# Mutating a minibinder against a phosphoesterase

The target was a phosphoesterase, possibly a single domain of a larger protein.

Target sequence: MAEQPPLILTLQLDEPAFAYFNALRQAHFPANINYLDAHLTLFHHLPNTPAVSGLLEEVAVRQSIISLEVSAVIKLGRGVAYKMQSPALTALQEYLKQQWQPWLTPQNRQGFRPHITIQNKVEVETANQLYEELAAAFSPFTAKGVGLSLWEYRGGPWHKVRDYNFRNI

The starting binder had 75 residues, with a glycine-rich, acidic loop between two helices.

Starting binder: QEEEIDFSNLTEEELLAILEMFYSEFLEMLEAFSSGGGGFWPFDGDDDEFTEEEFKAYAKEYVRMFRQLMRLLFQ

Modelled complex:
């Protein structure tokens, strides 16, 4: 049987929020290694099986649009990210974690800290400067999760497998 | 008390598949840690960094799960 690449699961953002974060990522992530658009990862390393995609389809058709509070700019060691807070997103992530429990790798069992990275792999002082600029101008705002995106990890750019739309009101 | 992962409903073939997946991830993490000081989580498109302390926490979790899987496979 053909070997299947592992899967990554991300939250699909509303279009204005995606545009905002992706413009920042395009401006600040080093261009020569920026293989991805801005994203919010739920699970990094899932088995590539029909059980994963089947559960996502089932869950997504029942999930309402998720409200996210973009609550802070955070400093990574060599980059900058935005922190999210959302009880609904945390509940969804915990539910999926329970359903997939024996299949979750140690990487996926680290604590869930939802965030969107806009810069990484720069020098520390470059990251410090951007962090100070963005944090000084920052006020919390709301974004929405509108679905889930499933990707194959192939060592570089991710390859989209499928989107799953959340339920409209 | 530490919470154990419930592997009890899995076949031997599924346990071996999980073991292989966890081991493959561990090798990627080890390579990332040893290649130059600060490391990046290998299955996240290089977006997140891990510290030495986070690597140690990861490795402890890996060892705990690995030992549990081996016990079940050879019981």
């Amino acid at each position: 049987m053909a070997e299947q690449p592992p899967l990554i699961l991300t939250l699909q953002l509303d279009e204005p929020a995606f545009a905002y974060f992706n413009a920042l990522r395009q401006a600040h992530f080093p261009a020569n290694i920026n293989y991805l658009d801005a994203h919010l990862t739920l699970f990094h390393h899932l088995p590539n099986t029909p059980a994963v995609s089947g559960l996502l389809e089932e869950v997504a058709v029942r999930q309402s649009i998720i409200s996210l509070e973009v609550s802070a700019v955070i400093k990574l060691g060599r980059g900058v990210a935005y922190k999210m807070q959302s009880p609904a997103l945390t509940a969804l992530q915990e539910y999926l974690k329970q359903q997939w429990q024996p299949w979750l790798t140690p990487q996926n069992r680290q604590g869930f800290r939802p965030h969107i990275t806009i810069q990484n792999k720069v020098e520390v002082e470059t990251a410090n400067q951007l962090y100070e600029e963005l944090a000084a101008a920052f006020s919390p705002f709301t974004a929405k999760g509108v679905g889930l995106s499933l990707w194959e990890y192939r060592g570089g750019p991710w390859h989209k497998v499928r989107d799953y739309n959340f339920r409209n009101i | 008390q530490e919470e154990e992962i419930d592997f009890s409903n899995l076949t031997e073939e599924e346990l071996l598949a999980i073991l292989e997946m966890f081991y493959s991830e561990f090798l990627e993490m080890l390579e990332a840690f040893s290649s130059g000081g600060g490391g990046f989580w290998p299955f996240d498109g290089d977006d997140d960094e891990f510290t030495e302390e986070e690597f140690k926490a990861y490795a402890k979790e890996y060892v705990r799960m690995f030992r549990q899987l081996m016990r079940l496979l050879f019981q």

The binder's helices covered the target's P102–R109 stretch, while its loop reached a polar region containing the target's H39, H44, H115, T117, N120 and K121. All structures here were modeled, so every effect on binding is a prediction, not a measurement. Each design was compared with the template, the best sequence up to that point.

## 1. M21F

With M21F, computed binding went up. In the first helix, methionine had lain against the target's P47 and T105; phenylalanine kept both and reached L46 as well. The broad, rigid ring probably covered this largely nonpolar patch better. This design became the template.

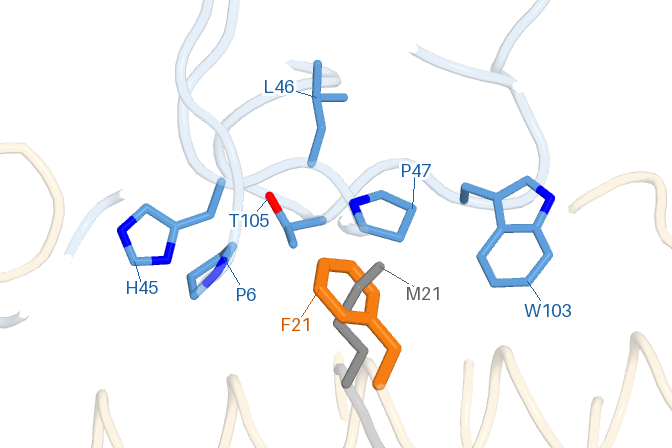
M21F near the target's L46, P47 and T105, with the old side chain gray, the new one orange and target residues blue. Here and below, any dashes link polar atoms that lie close in one sampled model; some don't hold up in repeat predictions, and the text doesn't count them.

## 2. D44G and D47P

Together, D44G and D47P were predicted to destabilize the complex severely. Loop position 44 traded side-chain contact with the target's W158 for a backbone hydrogen bond. Position 47 lost its hydrogen bond to the target's T117, and the proline only grazed K121. Removing acids while altering backbone flexibility may have disrupted the loop. Neither mutation was kept.

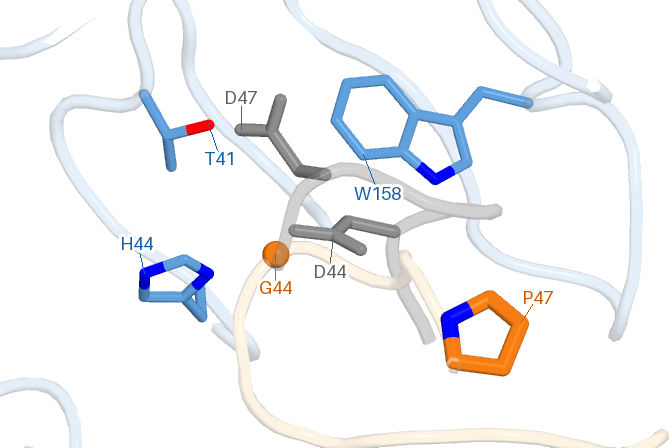
D44G and D47P near the target's T41, H44 and W158, with the old binder overlaid on the new pose.

## 3. W41H and Y58T

W41H with Y58T left predicted affinity about the same, and the template stood. Loop position 41 exchanged a marginal contact with the target's Q107 for one with K121. In the second helix, threonine retained the target's P106 but lost tyrosine's reach to Q107 and Q110, suggesting those contacts were dispensable.

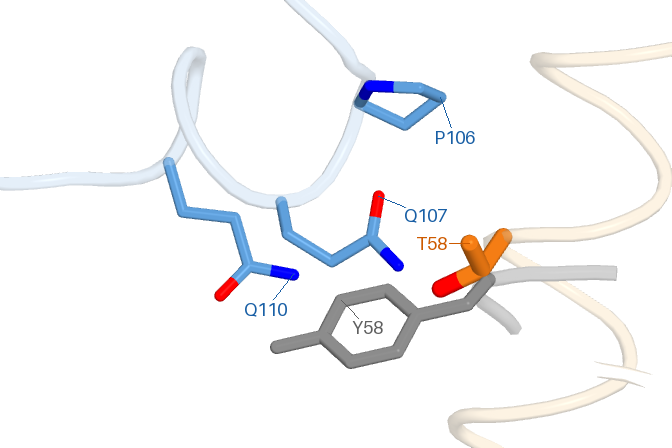
Y58T beside the target's P106, Q107 and Q110.

## 4. F40I and D47Q

The design carrying F40I and D47Q ranked far worse and was dropped. Either side chain at loop position 40 merely brushed the target's K121. Glutamine at 47 gave up the hydrogen bond to the target's T117, meeting K121 and bonding to the I33 backbone instead. Losing the negative charge may have been costly, though the isoleucine could also have contributed.

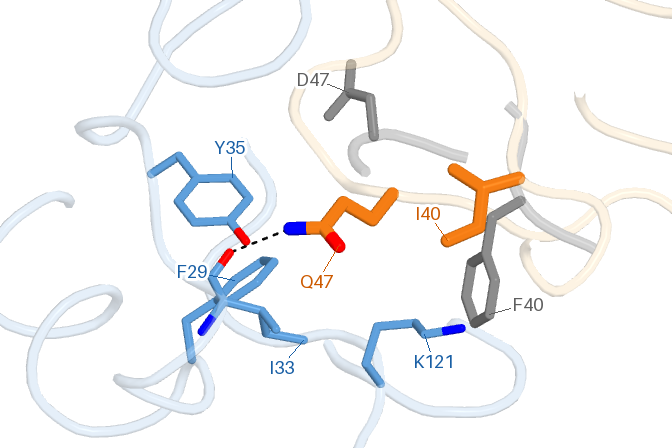
F40I and D47Q near the target's F29, I33 and K121, with the old binder superposed on the new pose.

## 5. E61L

E61L made little difference to computed binding and was not retained. Glutamate and leucine both rested against the target's P106 from the second helix, so that contact apparently needed only the hydrocarbon portion of a side chain.

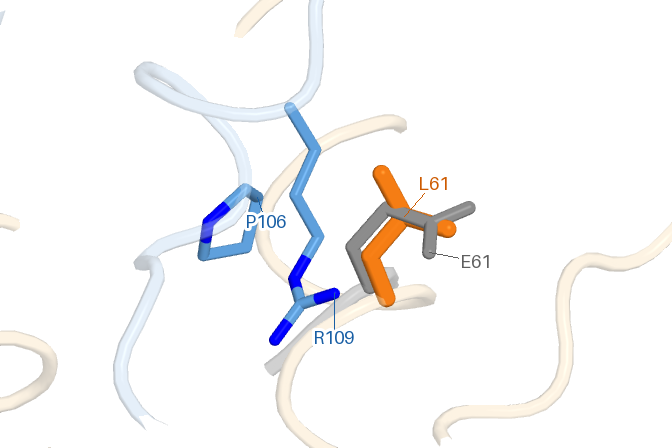
E61L next to the target's P106 and R109.

## 6. E20D and D46G

Predicted affinity was lower with E20D and D46G, so the template stayed. Shortening position 20 in the first helix removed a close approach to the target's like-charged E3, which should have been harmless. Glycine at loop position 46 preserved a backbone hydrogen bond to the target's N120 but lost the salt bridge to R25, the likelier cause.

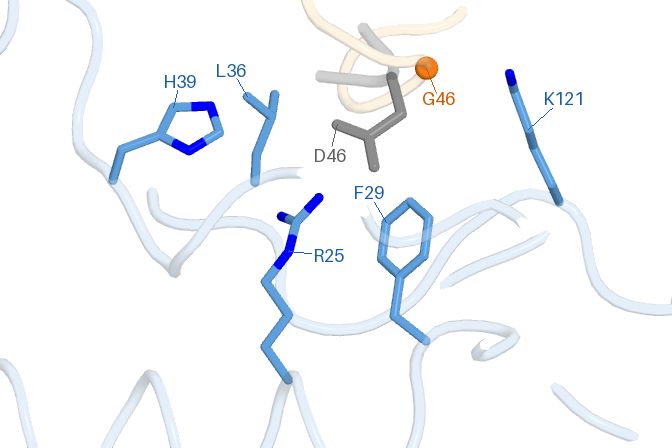
D46G near the target's R25, H39 and K121.

## 7. F22M and D48E

F22M plus D48E was predicted to diminish binding, and both were discarded. The first-helix phenylalanine had nestled against the target's W103 and L104, whereas methionine just skimmed T105. Glutamate at loop position 48 gained a salt bridge to the target's R113, which perhaps could not offset the lost hydrophobic packing.

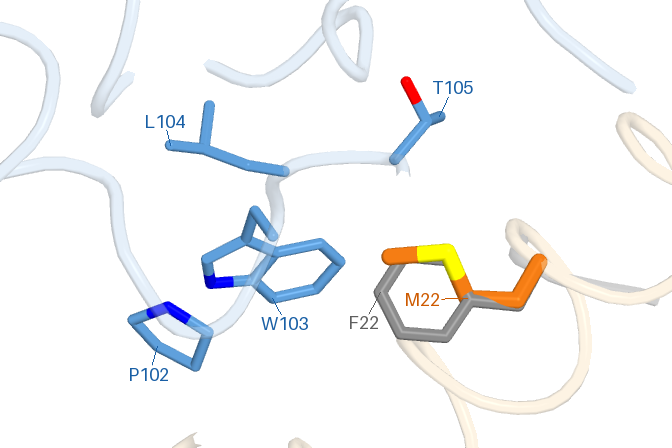
F22M beside the target's W103, L104 and T105.

## 8. D44G

When D44G was made alone, computed binding went down, and it was not kept. Aspartate had leaned against the target's W158; glycine made only glancing contact with L36 and Y153. The lost side chain or a floppier loop could explain this. The drop was smaller than in design 2, implying that D47P had added to the damage there.

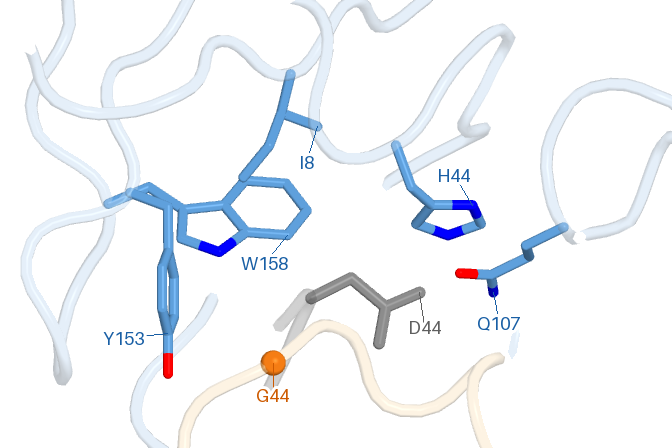
D44G near the target's H44, Y153 and W158.

## 9. D48G

The D48G design ranked about level with the template, which stayed in place. Aspartate had only faint contact with the target's H44, Q107 and N120, and glycine had no consistent partner. This loop acid seemed to contribute little.

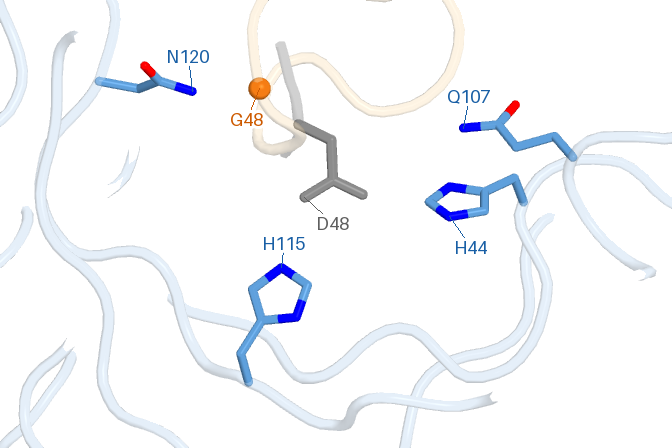
D48G near the target's H44, Q107 and N120.

## 10. F40W

Predicted affinity was essentially unchanged by F40W, which was not adopted. Like phenylalanine, tryptophan scarcely reached the target's K121, so the larger ring apparently found no extra surface to bury.

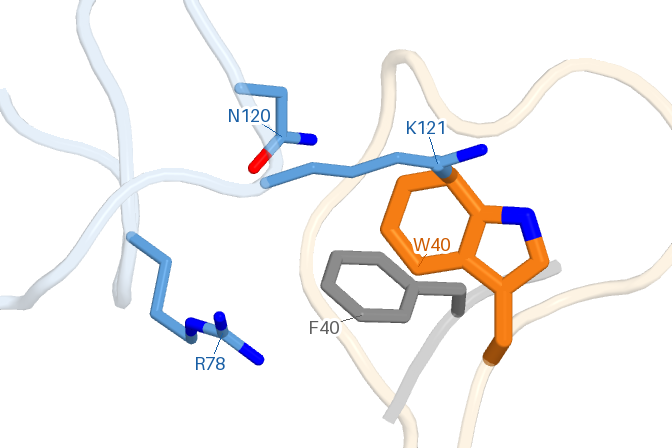
F40W near the target's R78, N120 and K121.

## 11. E14K and D46N

Combining E14K with D46N was predicted to destabilize the complex, and the template was retained. Position 14 in the first helix stayed at the fringe of the target's W103. Asparagine at 46 touched the target's F29 and hydrogen-bonded to K121 and the I33 backbone, but lost the R25 salt bridge. As in design 6, the charge seemed to matter, although neither design changed position 46 alone.

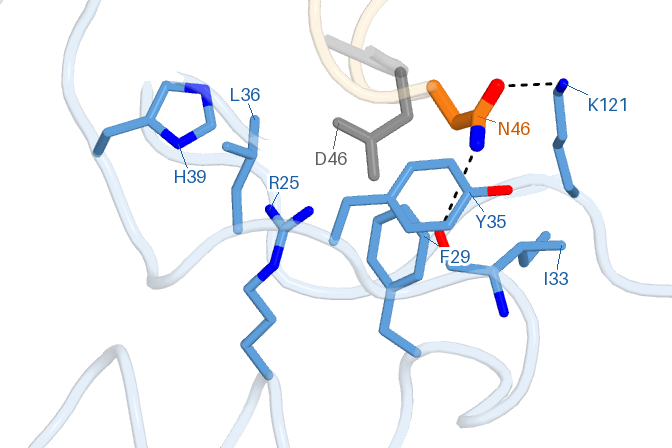
D46N among the target's R25, F29, I33 and K121.

## 12. F40D and D47E

F40D together with D47E was predicted to boost binding. Aspartate at 40 turned a marginal contact with the target's K121 into a salt bridge. Glutamate at 47 exchanged the T117 hydrogen bond for a salt bridge to the target's R113 and a backbone hydrogen bond to N120. Better charge pairing was a plausible reason, though the individual contributions were unresolved. Both mutations entered the template.

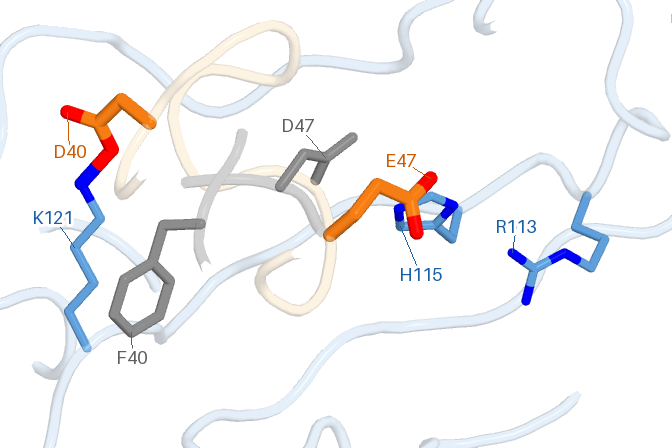
F40D and D47E near the target's R113, H115 and K121, with the old binder overlaid on the new pose.

## 13. L10Y and E47K

Computed binding went down with L10Y and E47K, and neither was carried forward. Tyrosine, just before the first helix, met the target's P102 as leucine had. Lysine at 47 kept the backbone bond to the target's N120 but lost the R113 salt bridge, while the binder's D44 lost contact with Y153 and W158. Reversing the charge near an arginine probably unsettled the loop.

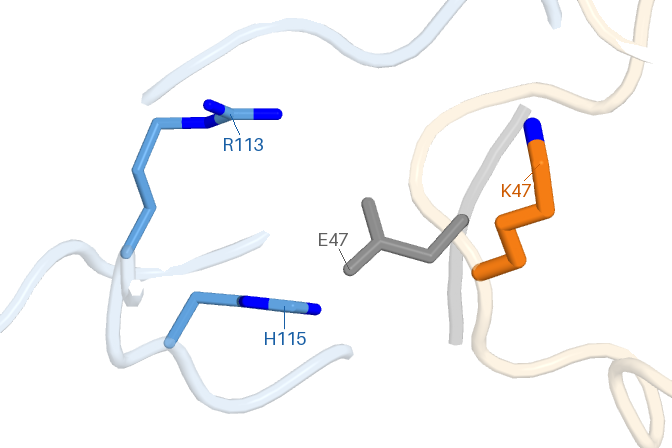
E47K near the target's R113 and H115.

## 14. A17Q

A17Q had no clear effect on predicted affinity, leaving the template as it was. Both side chains touched the target's W103 from the first helix, so there seemed to be room for glutamine but no benefit from it.

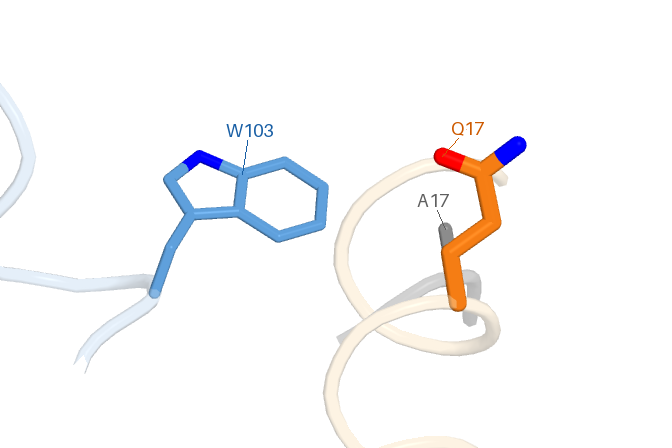
A17Q beside the target's W103.

## 15. I5P and G39R

With I5P and G39R, the design ranked better and became the template. Near the N-terminus, proline retained the target's R109 but lost P102, and neither residue at loop position 39 had a lasting target contact. Elsewhere, the binder's E61 gained a salt bridge to R109 and its P42 met the target's H44. The mutated residues' own contacts did not explain the gain; stiffening of flexible segments was one possibility.

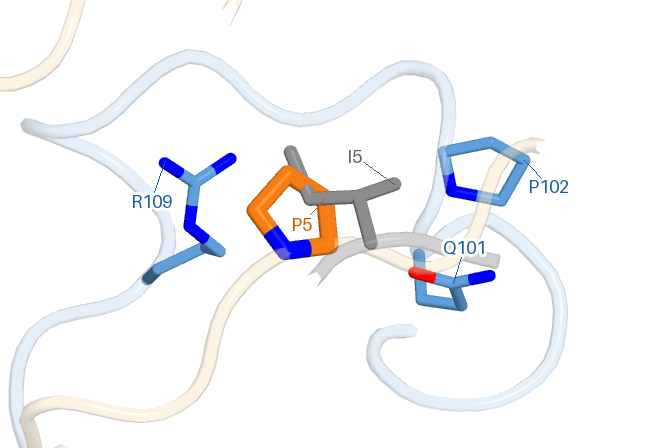
I5P near the target's Q101, P102 and R109.

## What this target wants from a binder

The best design carried I5P, M21F, G39R, F40D and D47E. It ranked far better than the start, with a confidently predicted interface.

Final binder: QEEEPDFSNLTEEELLAILEFFYSEFLEMLEAFSSGGGRDWPFDGDEDEFTEEEFKAYAKEYVRMFRQLMRLLFQ

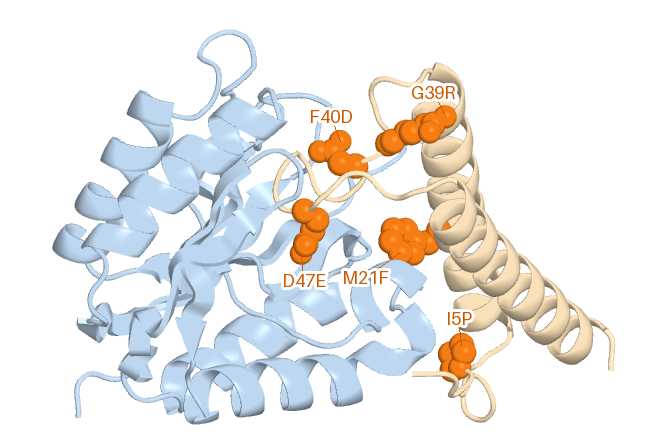
The final complex, with the target pale blue, the binder pale orange and side chains that differ from the start as orange spheres.

The predictions favored aromatic side chains on the first helix: binder F21 against the target's L46, P47 and T105, and probably F22 against W103 and L104. Binder F7, L10 and I18 covered the target's P102, E25 hydrogen-bonded to H45, and the second helix enclosed P106, although most of these positions went untested.

In the loop, the predictions favored acids: binder D40 facing the target's K121, D44 beside Y153 and W158, and carboxylates at 46 and 47. The evidence for 40, 46 and 47 came from paired mutations, and the loop's partners shifted between models. In the final one, binder D46 bonded to the target's H39, T41 and H44 rather than R25, and E47 lacked its R113 bridge.

Designs that removed the acid at 44, 46 or 47, or the ring at 22, all ranked worse, making those the changes to avoid. Extra bulk at 17 or 40 brought no predicted gain, and positions 41, 48, 58 and 61 tolerated the substitutions in designs 3, 5 and 9.